# A minibinder against bacterial SsrA-binding protein

The binder covered a patch of strands and loops on bacterial SsrA-binding protein, where leucine and isoleucine side chains and exposed backbone lay within a rim of lysines. The 81-residue minibinder met this surface mainly with its third helix, with its second helix alongside.

Target sequence: MKTLISNKRILREYGLAEKYEAGIKLLGLEVKALKEGKGNLKGSIVKIADKKILLIGFNIPPYSRAADKNYQPTRSRILLLNKREIKKLAGFLSQKGYSAFPLRIYLKNNLIKVELGVGRKLKKYEKKREAKERQEEKDLQMCYNSSQLG

Starting binder sequence: MEELMEGFNEEEREMARELIEFFRENPEEFRAIAEDYGDDDEALRDYAEYYVATVLADEEIGAAAFEALAEILQRLIRSLQ

Co-folded model of the target and the binder:
């Protein structure tokens, strides 16, 4: 298993509820570009539309200058999940404040896979409150010392 | 094996053999699709396109070739259930 593109900094802003492994419909030249480590997940989002799961805003640059001139590097792409996973994802996305987002692109058994996260955006206050509450429970139970929130 | 490829040209047959070998080496991928989407032709076509692009990495597969390989995937599922 080899990570090609990472977007894990997004977890500094979201409380992760679930992760999924998805296939992604790609053009052959897109596969070549991704295997060379080209592409950018920043700003991309995952949506459910017309019973399909779409990765929107994922930038894959054209692999060669002779490639199709109508190629759109940020074209929407279909993600492939099983029925159980689609149902669970849709359930999360129906809740207020939940979003789905790509965490990374990776190779598994010579297949390109997308790791998806679903979660709710954390506010600064919520991040501090959750860390404080967890710290207080640990201090009462085990007397752990702890450094600054970090 | 030749029965699964009936009606396809030699280029399509070679691509199908490579895809079949991939699923023989990765049965968990095949089982997941067959359980959920064995009778969902649209989903099987989407998965066929995914596997063809990712496994075969062929820049020049046309739309007709995708339809043929999607049909082969459907035949594989029916033959192994």
């Amino acid at each position: 298993m080899k990570t090609l593109i990472s977007n894990k900094r997004i977890l500094r802003e979201y409380g992760l509820a679930e992760k999924y492994e998805a296939g992604i419909k790609l053009l052959g030249l897109e596969v070549k570009a991704l295997k060379e480590g080209k592409g950018n997940l920043k700003g991309s989002i995952v949506k459910i539309a017309d019973k399909k799961i779409l990765l929107i805003g994922f930038n894959i640059p054209p692999y060669s200058r002779a490639a199709d001139k109508n190629y759109q590097p940020t074209r929407s792409r279909i993600l492939l999940l099983n029925k159980r996973e689609i149902k669970k994802l849709a359930g999360f996305l129906s809740q207020k404040g939940y979003s789905a987002f790509p965490l990374r692109i990776y190779l598994k058994n010579n297949l390109i896979k997308v790791e998806l996260g679903v979660g709710r955006k954390l506010k600064k206050y919520e991040k501090k409150r959750e860390a404080k509450e967890r710290q207080e429970e640990k201090d009462l139970q085990m007397c752990y010392n702890s450094s600054q929130l970090g | 094996m030749e029965e699964l490829m009936e009606g396809f040209n030699e280029e399509e047959r070679e691509m199908a053999r490579e895809l079949i070998e991939f699923f023989r080496e990765n049965p968990e991928e095949f089982r997941a699709i067959a359980e959920d989407y064995g009778d969902d032709d649209e989903a099987l076509r989407d998965y066929a396109e995914y596997y063809v692009a990712t496994v075969l990495a062929d820049e020049e597969i046309g739309a007709a070739a995708f339809e043929a390989l999607a049909e082969i995937l459907q035949r594989l599922i029916r033959s192994l259930q």

All structures were computer models, and every effect on binding was calculated from them rather than measured. Each mutant was made from, and compared with, the best design so far, called the incumbent.

## Helix 3 and the target strands

Y47N and A53N changed helix 3 together. Binder Tyr47 had rested on target Leu80 and hydrogen-bonded to the Leu81 backbone, while binder Ala53 had grazed target Leu26 and Val31. The mutant was a poorer predicted binder. It could not be placed reliably on the target, and neither substitution could be blamed alone.

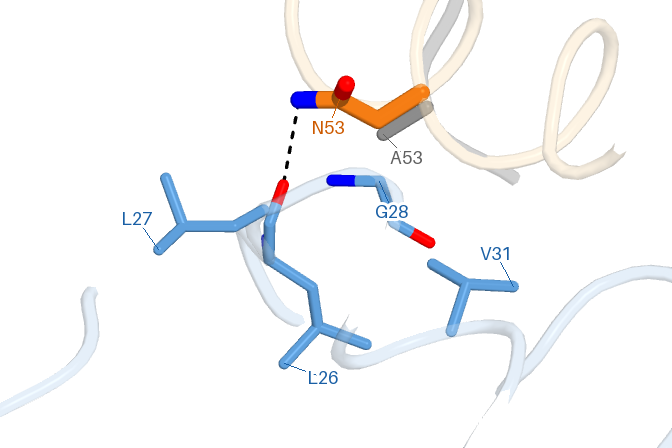
A53N is shown near target Leu26, Leu27 and Val31, with the old side chain gray, the new one orange and target residues blue. Dashes in these pictures mark polar contacts in a single prediction; only those that persist from model to model count as bonds in the text.

Y50I replaced a tyrosine that lay across target Gly23, Ile24, Leu80 and Leu111 and hydrogen-bonded to the Ile112 backbone. The modelled interaction got much weaker, with no dependable pose. A branched aliphatic side chain probably could not stand in for a flat ring tipped with a hydroxyl.

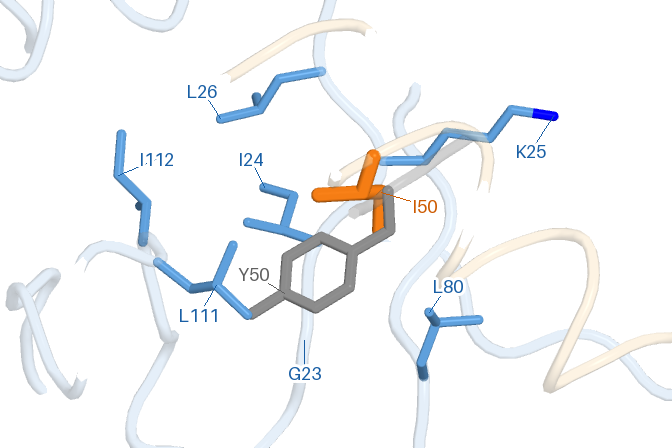
Y50I is shown among target Gly23, Ile24, Leu80, Leu111 and Ile112.

In neighboring helix 2, E29Y replaced a glutamate that touched target Leu111 and formed a salt bridge with Lys113, close to the like charge of target Glu21. The calculation strongly disfavored it. The binder's placement became uncertain, leaving the cause unclear, though a rigid ring may have fitted this edge poorly.

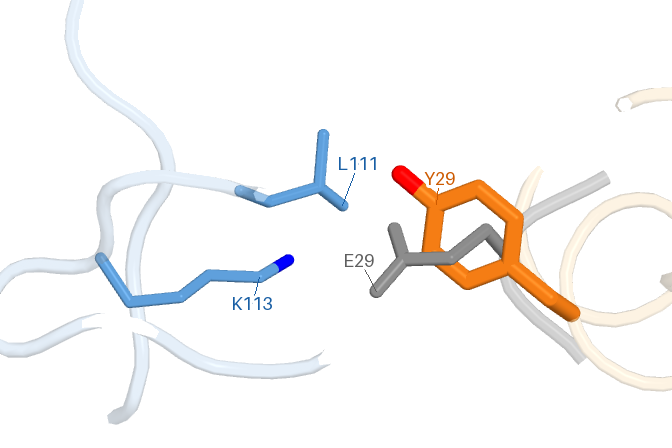
E29Y is laid onto the earlier design's pose beside target Leu111 and Lys113.

E49Q removed the charge from a helix 3 glutamate that lay against target Lys25 in a salt bridge. This was predicted to diminish binding greatly, and no reliable pose emerged. Because glutamine is nearly the same size, the lost charge was the likely cause.

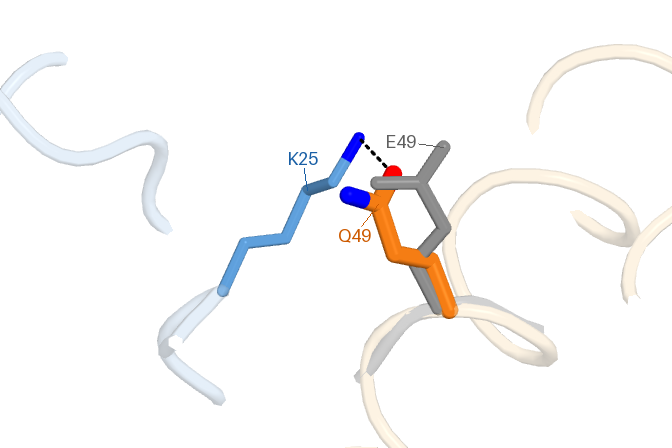
E49Q is shown beside target Lys25.

Y50L and A53R altered both the tyrosine bonded to the target Ile112 backbone and the alanine skimming target Leu26 and Val31. The result was a far poorer predicted binder, without a trustworthy placement. Given Y50I, losing the tyrosine may have been enough, but the arginine's share was unknown.

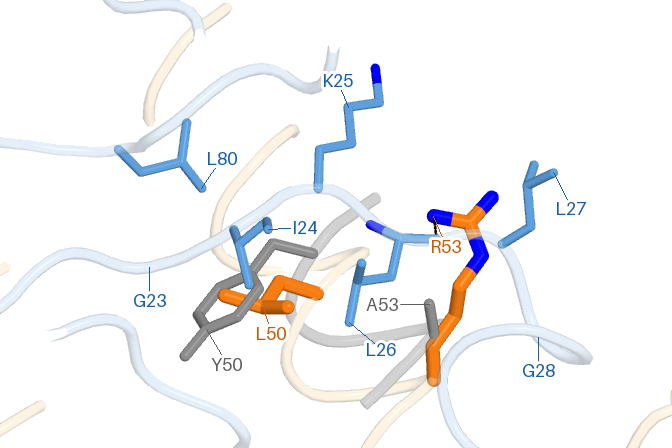
Y50L and A53R are shown with target Gly23 through Gly28 and Leu80.

## The rim at target Lys113 and Lys32

E29R, still on the starting design, reversed the charge of the glutamate beside target Glu21, Leu111 and Lys113. The calculation favored it, and it became the incumbent. Arg29 gave up the salt bridge and the Leu111 contact and sat near the like charge of Lys113. Binder Asn26 also lost its hydrogen bond to target Asn109, and binder Thr54 its contact with target Ile112. Relief of repulsion from Glu21 may have helped, but tyrosine had removed that charge too, so the contacts did not explain the gain.

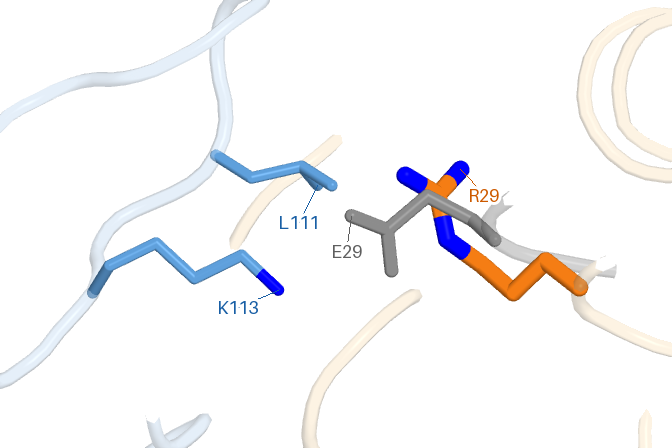
E29R is shown beside target Leu111 and Lys113.

E59R reversed a charge in a binder loop. Glu59 had touched target Leu29 at the start, but in the incumbent it only brushed target Lys32. The substitution was predicted to boost binding and was carried forward with E29R. Arg59 made the same marginal contact, so no direct interaction accounted for the improvement.

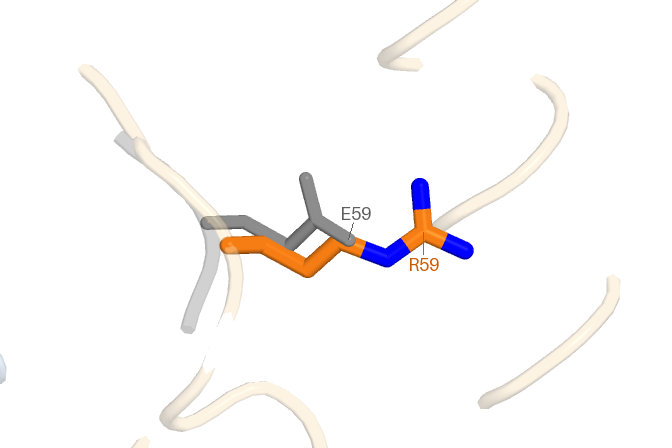
E59R is shown with no target residue close enough to draw.

## Around target Leu81 and Ile112

Y47I replaced the tyrosine that lay on target Leu80 and bonded to the Leu81 backbone. The modelled interaction became much weaker. Ile47 still reached Leu80 but had no hydroxyl for the hydrogen bond, a loss that may have mattered in this particular background.

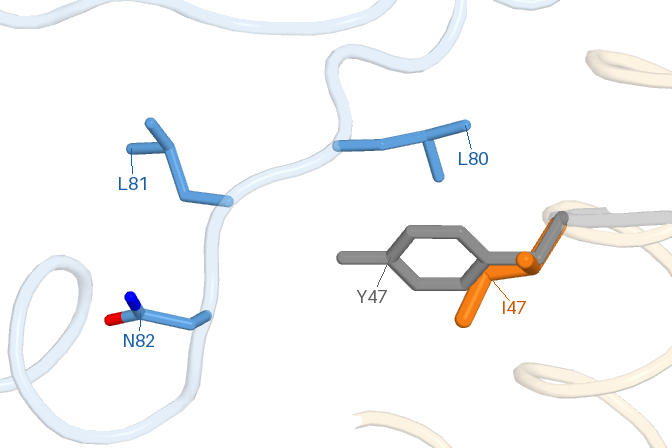
Y47I is shown with target Leu80, Leu81 and Asn82.

Y37W and T54N came together. Tyr37 in helix 2 had touched target Lys83 and hydrogen-bonded to the Leu81 backbone, while Thr54 in helix 3 had leaned on target Leu111. This mutant was a better predicted binder, and both substitutions entered the incumbent. Trp37 lost the hydrogen bond but spread across target Lys83 and Ile86. Asn54 kept the Leu111 contact and added a hydrogen bond to the target Ile112 backbone. The broader ring, the new polar contact or both could have supplied the gain.

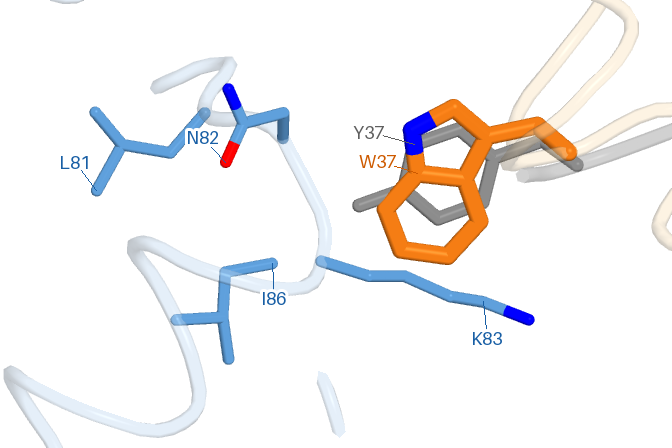
Y37W is shown with target Leu81, Asn82, Lys83 and Ile86.

Y50Q put an amide in place of the ring that covered target Gly23, Ile24 and Leu80 and bonded to the Ile112 backbone. It was heavily disfavored by the calculation. Gln50 kept that packing but bonded to the Ile24 backbone instead, while binder Glu42 and Asp46 lost their packing against target Lys52 and Ile78, respectively. Touching the same neighbors apparently did not replace tyrosine's breadth and reach.

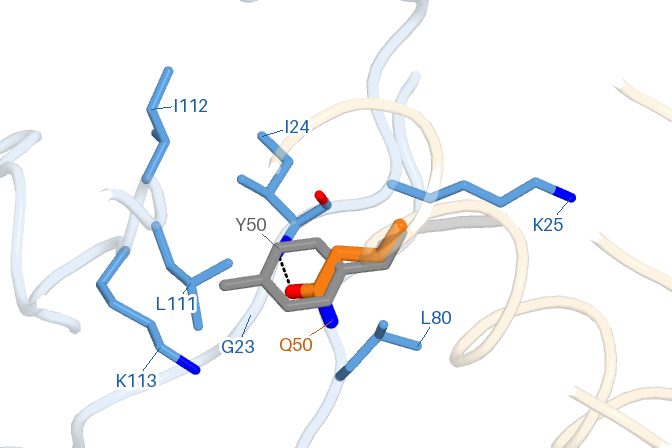
Y50Q is shown among target Gly23, Ile24, Leu80 and Ile112.

Y47I was tried again, now alongside Trp37 and Asn54, with Tyr47 still contacting target Leu80 and the Leu81 backbone. Predicted binding was about unchanged, and the incumbent stayed. Ile47 again kept Leu80 and lost the hydrogen bond, and binder Asp46 slipped off target Ile78. The local contacts did not explain the difference from the earlier attempt, though the intervening substitutions may have made the interface less dependent on Tyr47.

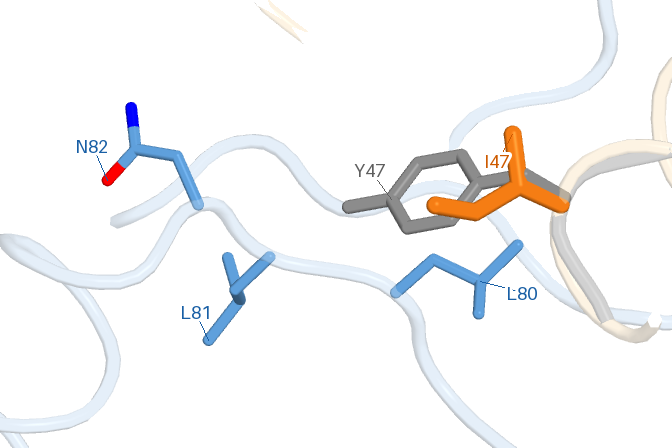
Y47I is shown beside target Leu80, Leu81 and Asn82.

## Along helix 3, from target Lys52 to Leu111

E42V removed a glutamate that lay against target Lys52 in a salt bridge. The calculation had no clear preference, so Glu42 was retained. Val42 scarcely reached the lysine, suggesting that this bridge was dispensable, perhaps because exposed ion pairs compete with water.

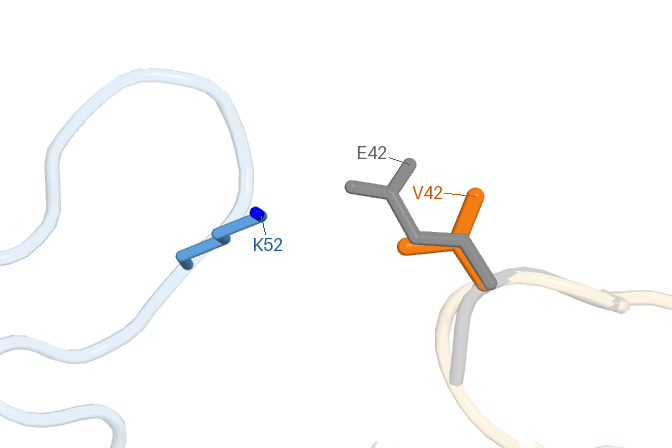
E42V is shown beside target Lys52.

Y51E and N54F changed two binder residues resting on target Leu111, of which Asn54 also bonded to the Ile112 backbone. Together they were predicted to diminish binding sharply, and the pose was unresolved. A charge against leucine, or a bulky ring replacing a hydrogen-bonding amide, could each have been responsible.

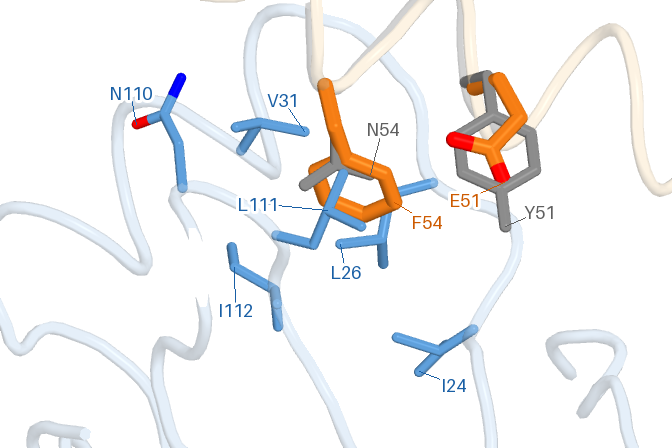
Y51E and N54F are shown with target Ile24, Leu26, Val31, Leu111 and Ile112.

E42W and D46I replaced two acids that paired with target Lys52. Binder Asp46 had also bridged to target Lys25 and touched Ile78. The modelled interaction got weaker. Trp42 lay against target Lys52 and Ile78, and Ile46 against Lys25, Ile78 and Leu80, but the added packing seemingly did not repay the lost salt bridges. The tolerance of E42V pointed toward position 46, without clearing the tryptophan.

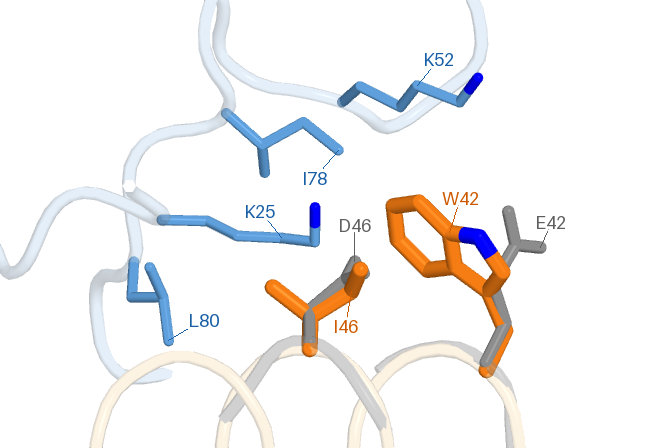
E42W and D46I are shown with target Lys25, Lys52, Ile78 and Leu80.

E42Q neutralized only the glutamate paired with target Lys52. The mutant was a comparable predicted binder and was not adopted. Gln42 held no lasting contact, binder Asp46 lost its Lys52 bridge and Ile78 contact, and binder Asp36 gained contact with target Asn82. Pairing with Lys52 thus appeared less important than pairing with Lys25.

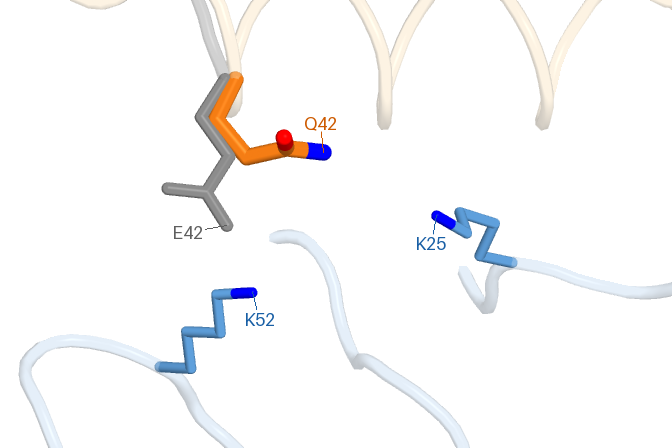
E42Q is shown near target Lys25 and Lys52.

D46Y and Y50E changed the aspartate bridging target Lys25 and Lys52 and the tyrosine spanning target Gly23, Ile24 and Leu80. This was a much poorer predicted binder. Tyr46 touched target Lys25, Ile78 and Leu80 and hydrogen-bonded to Lys52. Glu50 kept Gly23 and Leu80 and bridged to target Lys113, but lost Ile24 and the Ile112 backbone bond. The new contacts probably could not offset the loss of Tyr50 and the Asp46 bridges, whose separate costs were unknown.

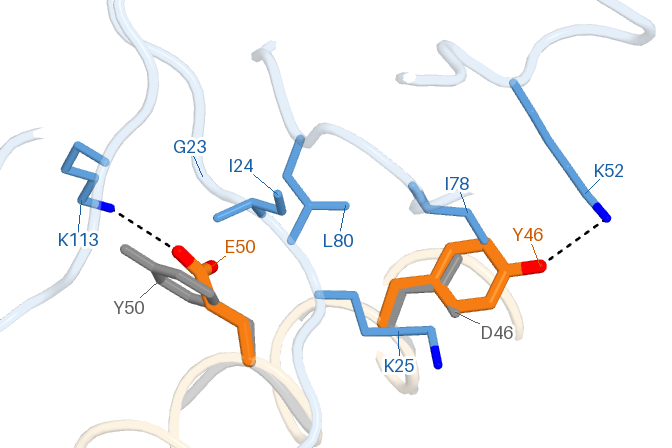
D46Y and Y50E are shown with target Gly23, Lys25, Lys52, Leu80 and Lys113.

Y51H placed a smaller ring where tyrosine had rested on target Leu111. The modelled interaction held roughly steady, and Tyr51 stayed. His51 preserved the contact, and binder Asp36 picked up target Asn82. Either ring seemed sufficient to cover the leucine.

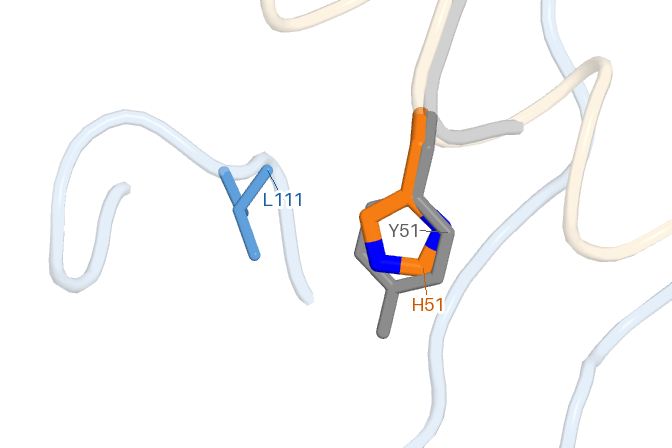
Y51H is shown beside target Leu111.

R59K, in the loop beyond helix 3, exchanged an arginine that only skimmed target Lys32. Predicted binding was essentially the same, and the incumbent stood. Lys59 was equally peripheral, consistent with charge mattering more than shape here.

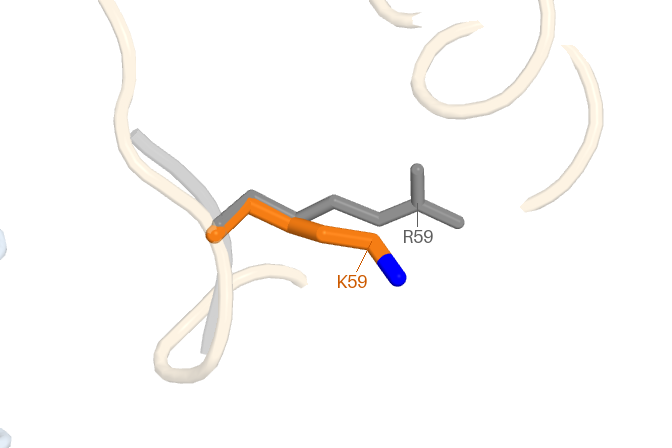
R59K is shown with no target residue near enough to draw.

## The whole interface

The best design carried E29R, Y37W, T54N and E59R. It was a far better predicted binder than the starting design, with a confidently modelled interface.

Final binder sequence: MEELMEGFNEEEREMARELIEFFRENPERFRAIAEDWGDDDEALRDYAEYYVANVLADREIGAAAFEALAEILQRLIRSLQ

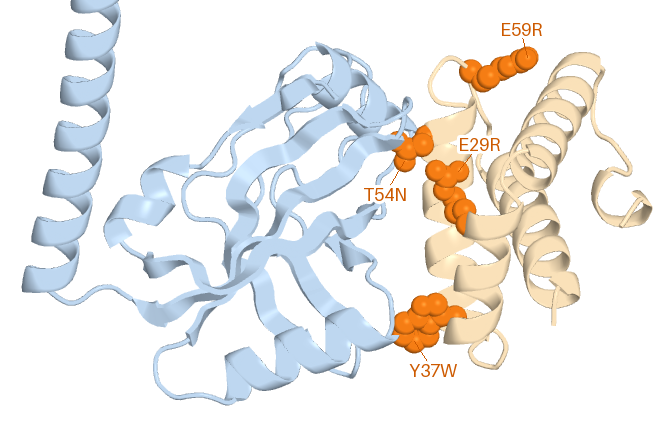
The final complex is shown with the target pale blue, the binder pale orange and side chains that differ from the start as orange spheres.

The predictions favored a helix anchored by binder Tyr50, with its ring over target Gly23, Ile24 and Leu80 and its hydroxyl reaching the Ile112 backbone. They also favored acids facing target Lys25, clearly at binder position 49 and probably at 46. Binder Trp37 against target Lys83 and Ile86, and binder Asn54 at the Ile112 backbone, were favored as a pair. Tyrosine was the safer choice at binder position 47, although isoleucine was tolerated in the later background. Position 51 accepted tyrosine or histidine, and position 42 did not need its charge. Arginine at 29 and a basic residue at 59 were preferred to glutamate, for reasons the contacts left open.

The calculations argued against replacing binder Tyr50, neutralizing Glu49 or placing tyrosine at 29. They also disfavored three combinations: asparagines at 47 and 53, glutamate at 51 with phenylalanine at 54, and hydrophobic residues in place of both acids at 42 and 46.